Target, an HTH ArsR-type domain-containing protein from Bacillota: MDKPDADTAKVEQRINPVPQNSEMEKTAENPICECICVHHELIDKYSDQLITLDRANNLSELFKTLGDPTRIRIMDALAKSEFCVCDLTELLGLSQSATSHQLRVLRNHALVKYRREGKMVYYSVHDPHVLELYRQGLNHNDER

Starting design, an 86-residue minibinder: PGPLEAKVARMFKAVARRLAKLPKGDKEAQKLRDRWNLYYMFFEDESKKHADGSGAEEFRDFLEWAEEMMEEINREIDEFKRDNGL

Predicted structure:
């Protein structure tokens, strides 16, 4: 039985030299790849306007939460009307536990809200911004 | 947790024990269990949301509602038992 080679991966520290950029402004003899040319004026124009990583992460989590077909179907239902959990369960053809779980995920990300009325709990889209986001996404896909 | 929250938590447990004794597979008994599960999910979430003391008035309103819901399910269990000779 051969023992596994104790290959501590060969050192991957092959240092690539820093390119000497003084040669990048050459004539057509050795054309420079476009990916090396940075348009500094354009970058300077927008450098302070880019979304911060923190804000990008927050927005990314919102879209990730909507990146599920079942949750999209729930949003579609709630875009049309307020529904109690029982009616949503029937409409979607899921178990109540699965429906309640999906609603919990959506609520935790402020995509839906609920209200209580006696023994009934009704869900709706959290706010007009969320509704508009869903509708614009749907419209984009439908027009492609 | 505050006194009302602790009371509601105990009510959830007591009602759960009563629901567990109802016949398995009975559709009406299962509807009661499903409602209990739904309300308990909210109780967990609201308790977590307000653990830092924020939104005390909103949380109290929720706890009062949850208390009323546990009382209502208790009454419905009583009715179920009468209707089924239990």
């Amino acid at each position: 039985m051969d023992k596994p080679d104790a290959d501590t991966a060969k050192v991957e520290q092959r240092i690539n030299p820093v390119p000497q950029n003084s040669e990048m402004e050459k004539t057509a003899e050795n054309p420079i790849c476009e990916c090396i040319c940075v348009h500094h004026e354009l970058i300077d124009k927008y450098s302070d306007q880019l979304i911060t990583l923190d804000r990008a992460n927050n927005l990314s989590e919102l879209f990730k939460t909507l990146g599920d077909p079942t949750r999209i179907r729930i949003m579609d239902a709630l875009a049309k009307s307020e529904f109690c959990v029982c009616d949503l369960t029937e409409l979607l053809g899921l178990s109540q536990s699965a429906t309640s779980h999906q609603l919990r995920v959506l609520r935790n990300h402020a995509l839906v809200k609920y209200r209580r009325e006696g023994k009934m709990v009704y869900y709706s889209v959290h706010d007009p911004h969320v509704l508009e986001l869903y509708r614009q996404g749907l419209n984009h896909n439908d027009e492609r | 947790p505050g006194p009302l929250e602790a009371k509601v938590a105990r009510m959830f447990k007591a009602v759960a024990r009563r629901l567990a004794k109802l016949p398995k597979g009975d559709k009406e008994a299962q509807k009661l269990r499903d409602r209990w599960n739904l309300y308990y999910m909210f109780f967990e979430d609201e308790s977590k949301k307000h653990a830092d003391g924020s939104g005390a008035e909103e949380f109290r309103d929720f706890l009062e509602w949850a208390e009323e819901m546990m009382e209502e399910i208790n009454r419905e269990i009583d009715e179920f038992k009468r209707d089924n000779g239990l």

The site spans helical target residues (V85, Q96, S100, R104, R107), strand residues (Y114, R116, V121, Y123) and a loop carrying G118 and K119. It combines several basic side chains with a patch of valines and tyrosines, and the binder meets it with its second and third helices. All structures and effects here come from computation, not experiment. Each candidate is built on, and compared with, the baseline, meaning the best design so far.

The first candidate carries Y39Q and scores far below the starting design. Binder Y39, on helix 2, packs against target K119 and hydrogen-bonds to its backbone. The mutant cannot be placed reliably, but glutamine probably lacks the reach and flat surface to do both jobs.

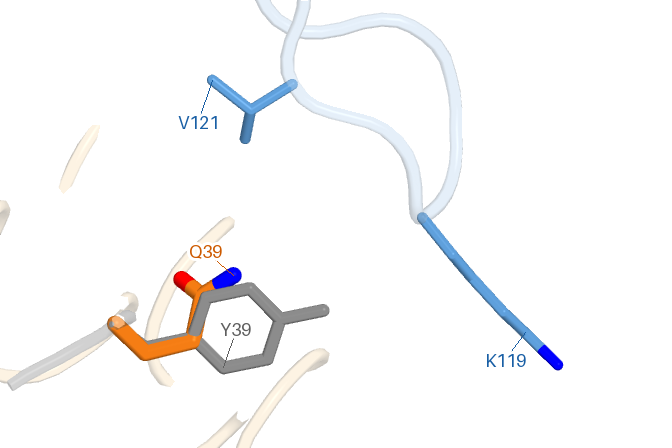
Y39Q beside target K119 and V121, with the old side chain in gray, the new one in orange and target residues in blue. Here and below, any dashes link polar atoms that lie close in one sampled model; the description keeps to bonds found in a majority of the models.

R35L is predicted to bind much worse. Binder R35, on helix 2, rests against target K119 despite their like charges. Leucine removes that repulsion, yet the model finds no convincing arrangement, so arginine's length or polarity may be worth more than its charge costs.

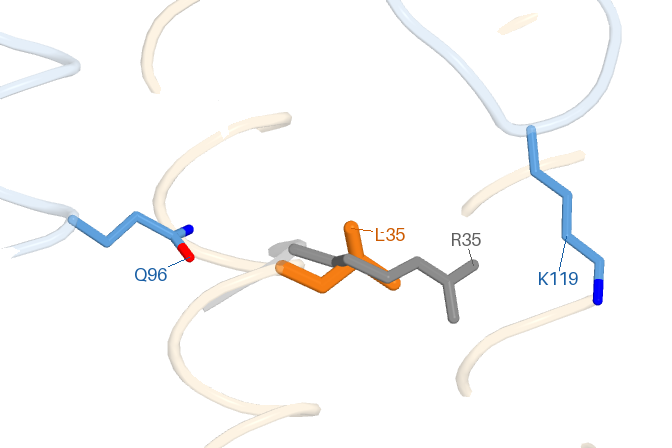
R35L with target Q96 and K119.

With M41Y, the modelled interface deteriorates. The binder's methionine, also on helix 2, lies against target S100 and R104. The tyrosine's placement is uncertain, though a rigid ring may fit poorly where a flexible chain sat.

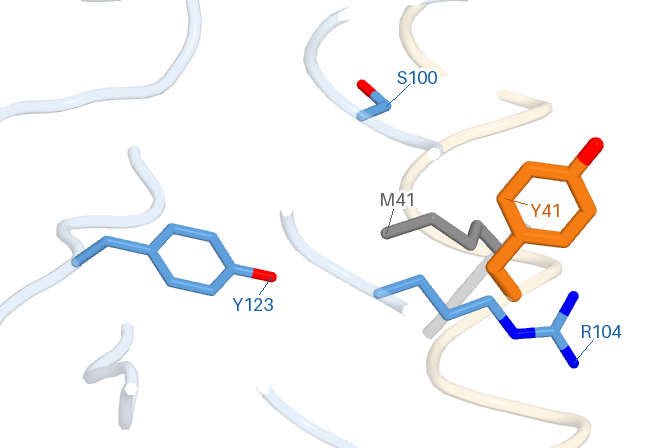
M41Y near target S100, R104 and Y123.

M41N and D45E together score far below the baseline. Binder D45, a turn along from M41, forms salt bridges with target R104 and R107. Glutamate keeps the charge but extends it by a carbon, while asparagine offers less packing surface than methionine. No dependable complex emerges, and either mutation could be responsible.

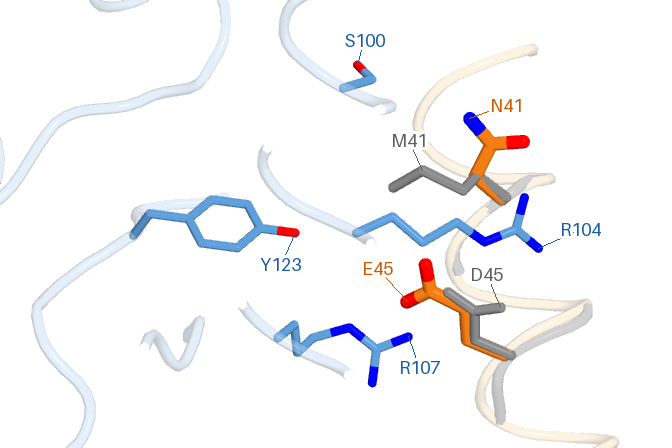
M41N and D45E laid onto the baseline pose, with target S100, R104, R107 and Y123.

R35N is predicted to weaken binding. The asparagine gives up arginine's contact with target K119 and only grazes Q96. Binder D34 also stops packing against Q96, and binder M69 against G118. As with leucine, a shorter, neutral side chain seems to support this edge of the interface less well.

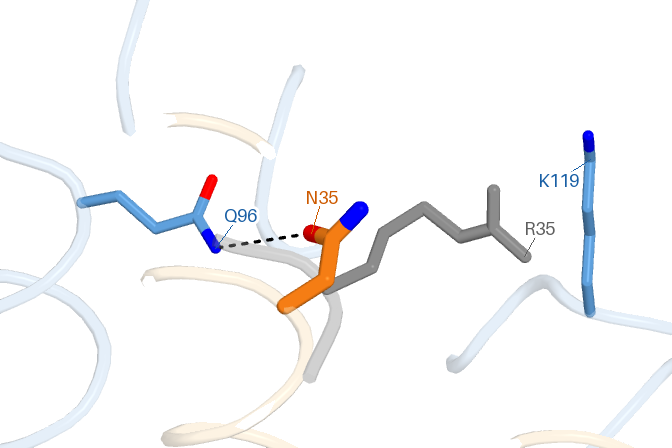
R35N with target Q96 and K119.

E76Q scores below the baseline. Binder E76, on helix 3, makes a salt bridge with target K119, which a neutral amide of similar size cannot reproduce. The lost attraction is a plausible cause, although the mutant's geometry is unresolved.

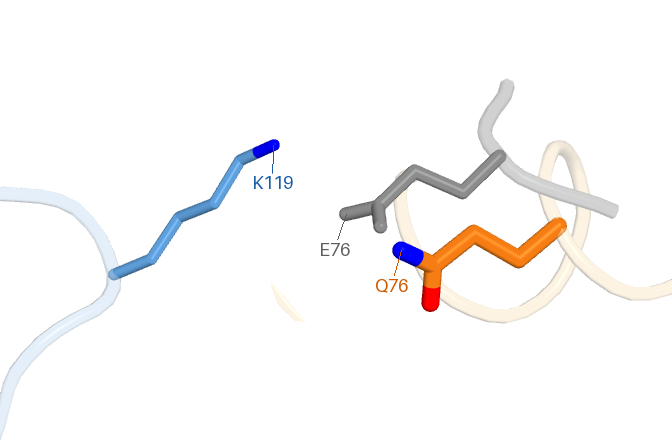
E76Q and target K119.

With L38M, the modelled interface improves, and this becomes the baseline. On helix 2 of the binder, methionine packs against target V85 and V121 just as leucine did. Meanwhile binder D34 loses its backbone hydrogen bond to Q96, and R35 its packing against K119. The contacts alone do not explain the gain; perhaps the longer, more flexible chain settles better onto the valines.

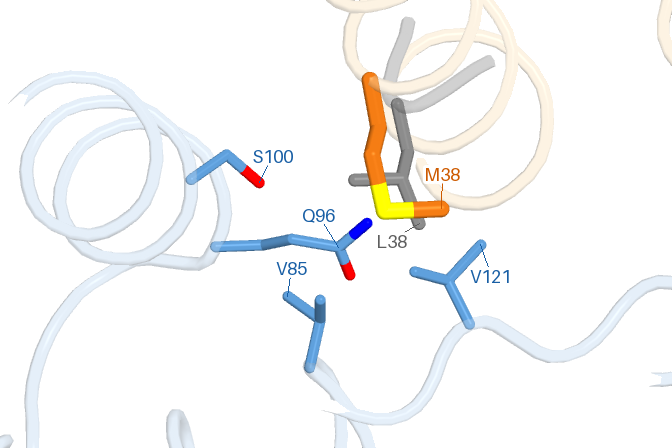
L38M among target V85, Q96, S100 and V121.

W65I is predicted to weaken binding sharply. From helix 3, binder W65 covers target R116 and V121 and hydrogen-bonds to the backbone of G118. Isoleucine has neither the broad ring nor a side-chain donor, which may be why no credible complex is found.

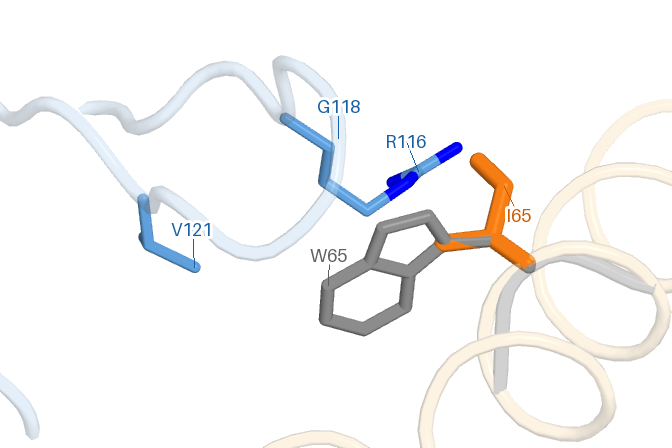
W65I laid onto the baseline pose, with target R116, G118 and V121.

D45L scores far below the baseline. It puts a hydrocarbon where the binder's aspartate paired with target R104 and R107. The resulting structure is too uncertain to read, but leaving two arginines without that counter-charge is probably costly.

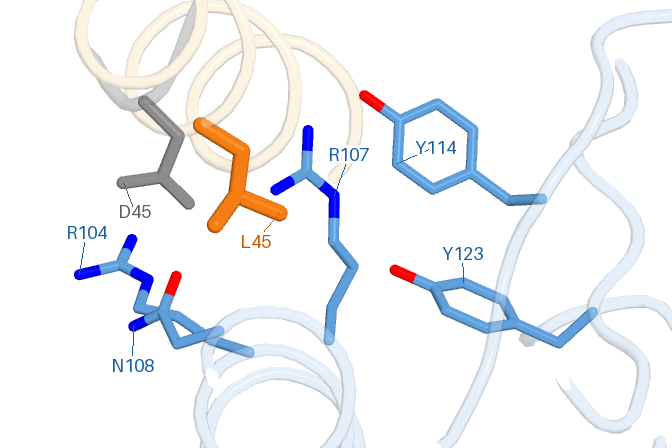
D45L near target R104, R107, N108, Y114 and Y123.

The modelled interface deteriorates badly with F42E. In the current baseline, binder F42 on helix 2 packs against target R107, Y114, V121 and Y123. Glutamate gives no reliable placement. Even with an arginine nearby, a carboxylate is likely a poor match for these largely nonpolar surroundings.

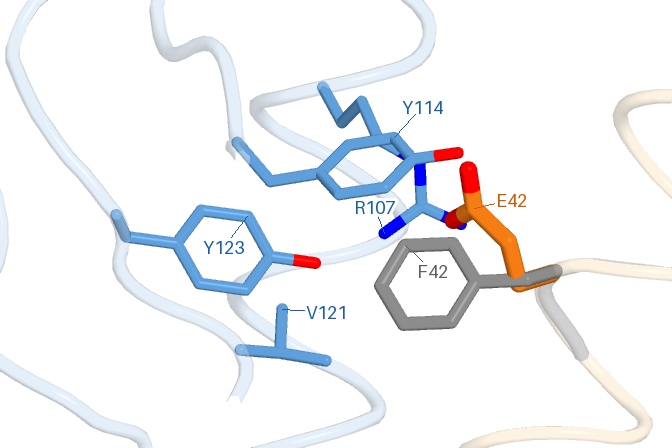
F42E laid onto the baseline pose, with target R107, Y114, V121 and Y123.

F42Y is also predicted to bind much worse. Just one hydroxyl is added to the ring that contacts those four target residues, yet the binder no longer docks convincingly. The pocket may have little tolerance for extra length or polarity.

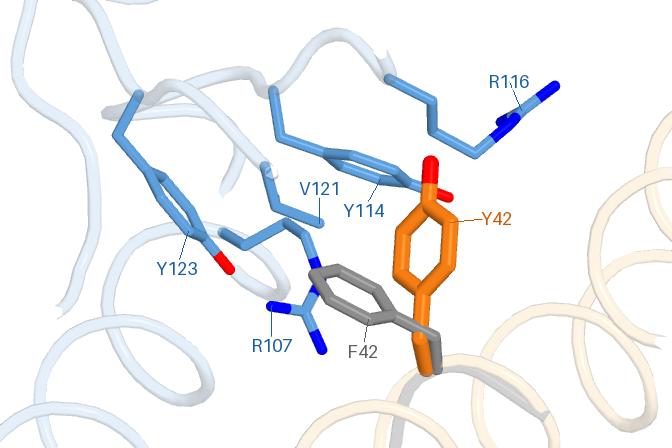
F42Y laid onto the baseline pose, with target R107, Y114, R116, V121 and Y123.

M38A scores far below the baseline. Alanine removes most of the binder side chain that rests on target V85 and V121. The complex is poorly defined, but since both leucine and methionine reach those valines, a gap in hydrophobic packing is the natural reading.

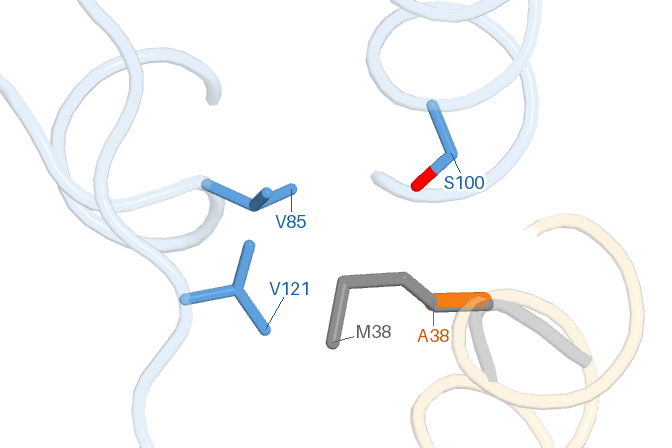
M38A laid onto the baseline pose, with target V85, S100 and V121.

Combining D45A with E76D is predicted to weaken binding greatly, and the binding geometry becomes uncertain. Alanine cannot form the salt bridges to target R104 and R107, whereas binder E76 by now only brushes K119. That makes D45A the likelier cause, though the pair does not separate them.

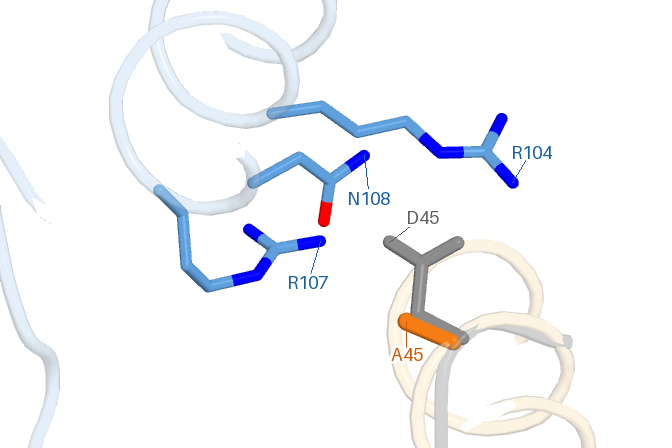
D45A from the double mutant, laid onto the baseline pose, with target R104, R107 and N108.

M41E with M69Q scores above the baseline, and both mutations are carried forward. Binder E41 gives up methionine's packing on target S100 but still lies along R104, now with a salt bridge to it. On helix 3, Q69 makes only glancing contact with target G118 and K119, where M69 had packed. An extra acid beside the arginine is an appealing explanation, but neither mutation is tested alone.

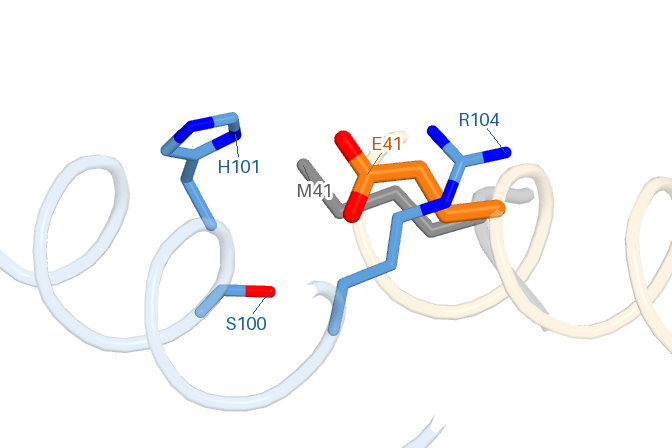
M41E from the double mutant, with target S100, H101 and R104.

E41D plus F42Y is predicted to bind far worse and yields no trustworthy complex. Aspartate shortens the binder's reach toward target R104, and tyrosine again brings a hydroxyl to the pocket by Y114 and V121. F42Y was already very damaging alone, so this says little about E41D.

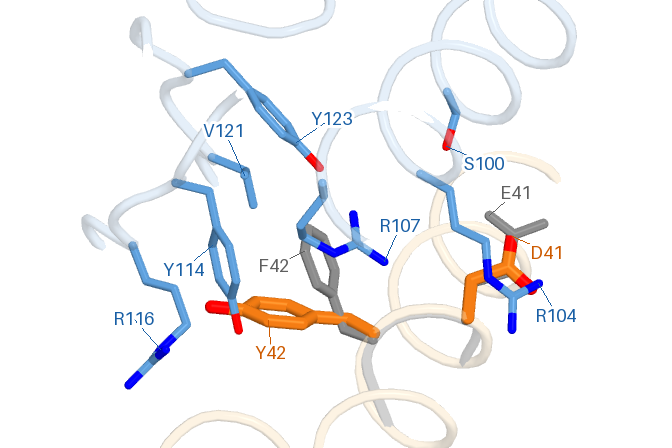
E41D and F42Y laid onto the baseline pose, with target S100, R104, R107, Y114, R116, V121 and Y123.

With F62S, the modelled interface deteriorates severely. Binder F62, on helix 3, packs against target R116, and aromatic faces make good partners for arginine's flat guanidinium group. The serine mutant has no well-defined position, presumably because it offers so little surface in exchange.

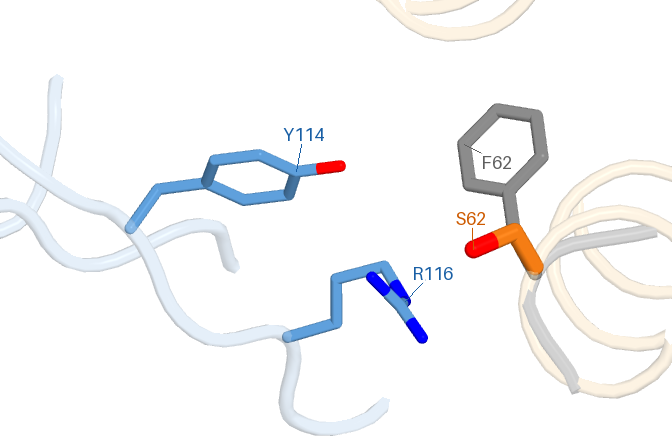
F62S laid onto the baseline pose, with target Y114 and R116.

F42L is predicted to strengthen binding substantially and becomes the baseline. The binder's leucine keeps the packing against target R107, Y114 and V121 and drops that with Y123, so additional partners cannot explain the gain. Taken with glutamate and tyrosine, it suggests a pocket that prefers a compact nonpolar side chain, with phenylalanine somewhat too large.

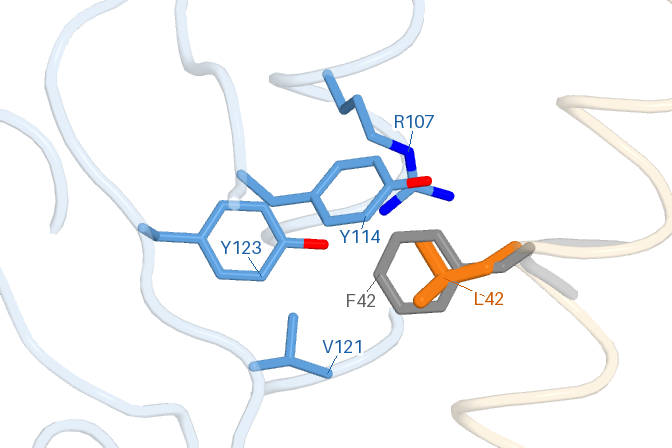
F42L with target R107, Y114, V121 and Y123.

D45Q scores far below the baseline. Binder D45 packs against target R104 and forms salt bridges with both R104 and R107, whereas glutamine only packs against and hydrogen-bonds to R107. Binder E41 also loses a hydrogen bond it makes to target S100 in this baseline. A neutral polar group seems a poor substitute for a carboxylate spanning both arginines.

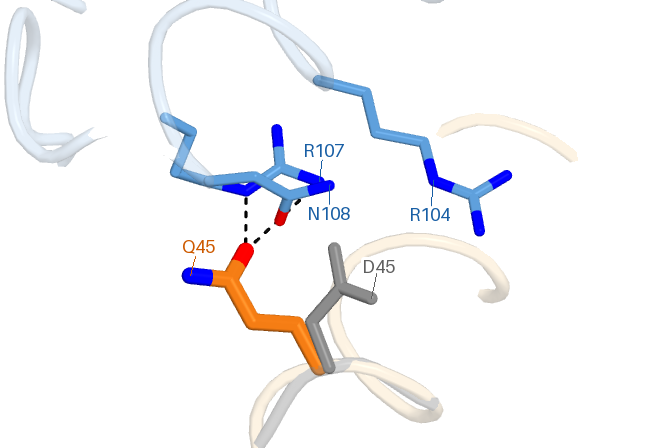
D45Q with target R104, R107 and N108.

The best design overall carries L38M, M41E, F42L and M69Q. It scores far above the start, and its interface is predicted with confidence.

Final design: PGPLEAKVARMFKAVARRLAKLPKGDKEAQKLRDRWNMYYELFEDESKKHADGSGAEEFRDFLEWAEEQMEEINREIDEFKRDNGL

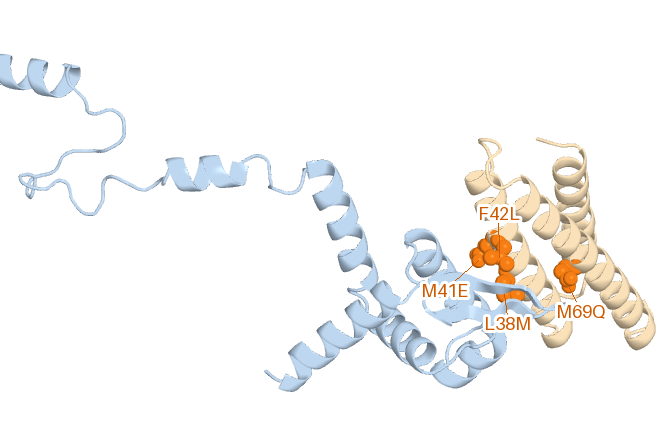
The final complex, with the target in pale blue, the binder in pale orange and side chains that differ from the start as orange spheres.

Against this target, the predictions favor a nonpolar center with aromatic and acidic residues around it. Binder position 38 needs enough hydrophobic length to cover target V85 and V121, with methionine preferred to leucine and alanine strongly disfavored. Position 42 does best with leucine, against target R107, Y114 and V121; avoid tyrosine or glutamate there. Keep the binder's aromatics: Y39 on the K119 loop, F62 on R116, and W65 across R116, G118 and V121.

On the basic side, the predictions favor aspartate at binder position 45, bridging target R104 and R107, since every candidate that replaces it scores far lower. Glutamate suits position 41, where it ends up packing on R104 and hydrogen-bonding to S100, though its benefit is not separated from M69Q; tyrosine there is disfavored. Binder E44 pairs with R104, E46 hydrogen-bonds to Y114 and D34 packs on Q96, but none of these is varied. At the edges, the evidence from the starting design argues against neutralizing binder E76, or swapping R35 for a shorter neutral residue just to relieve its like charge with target K119.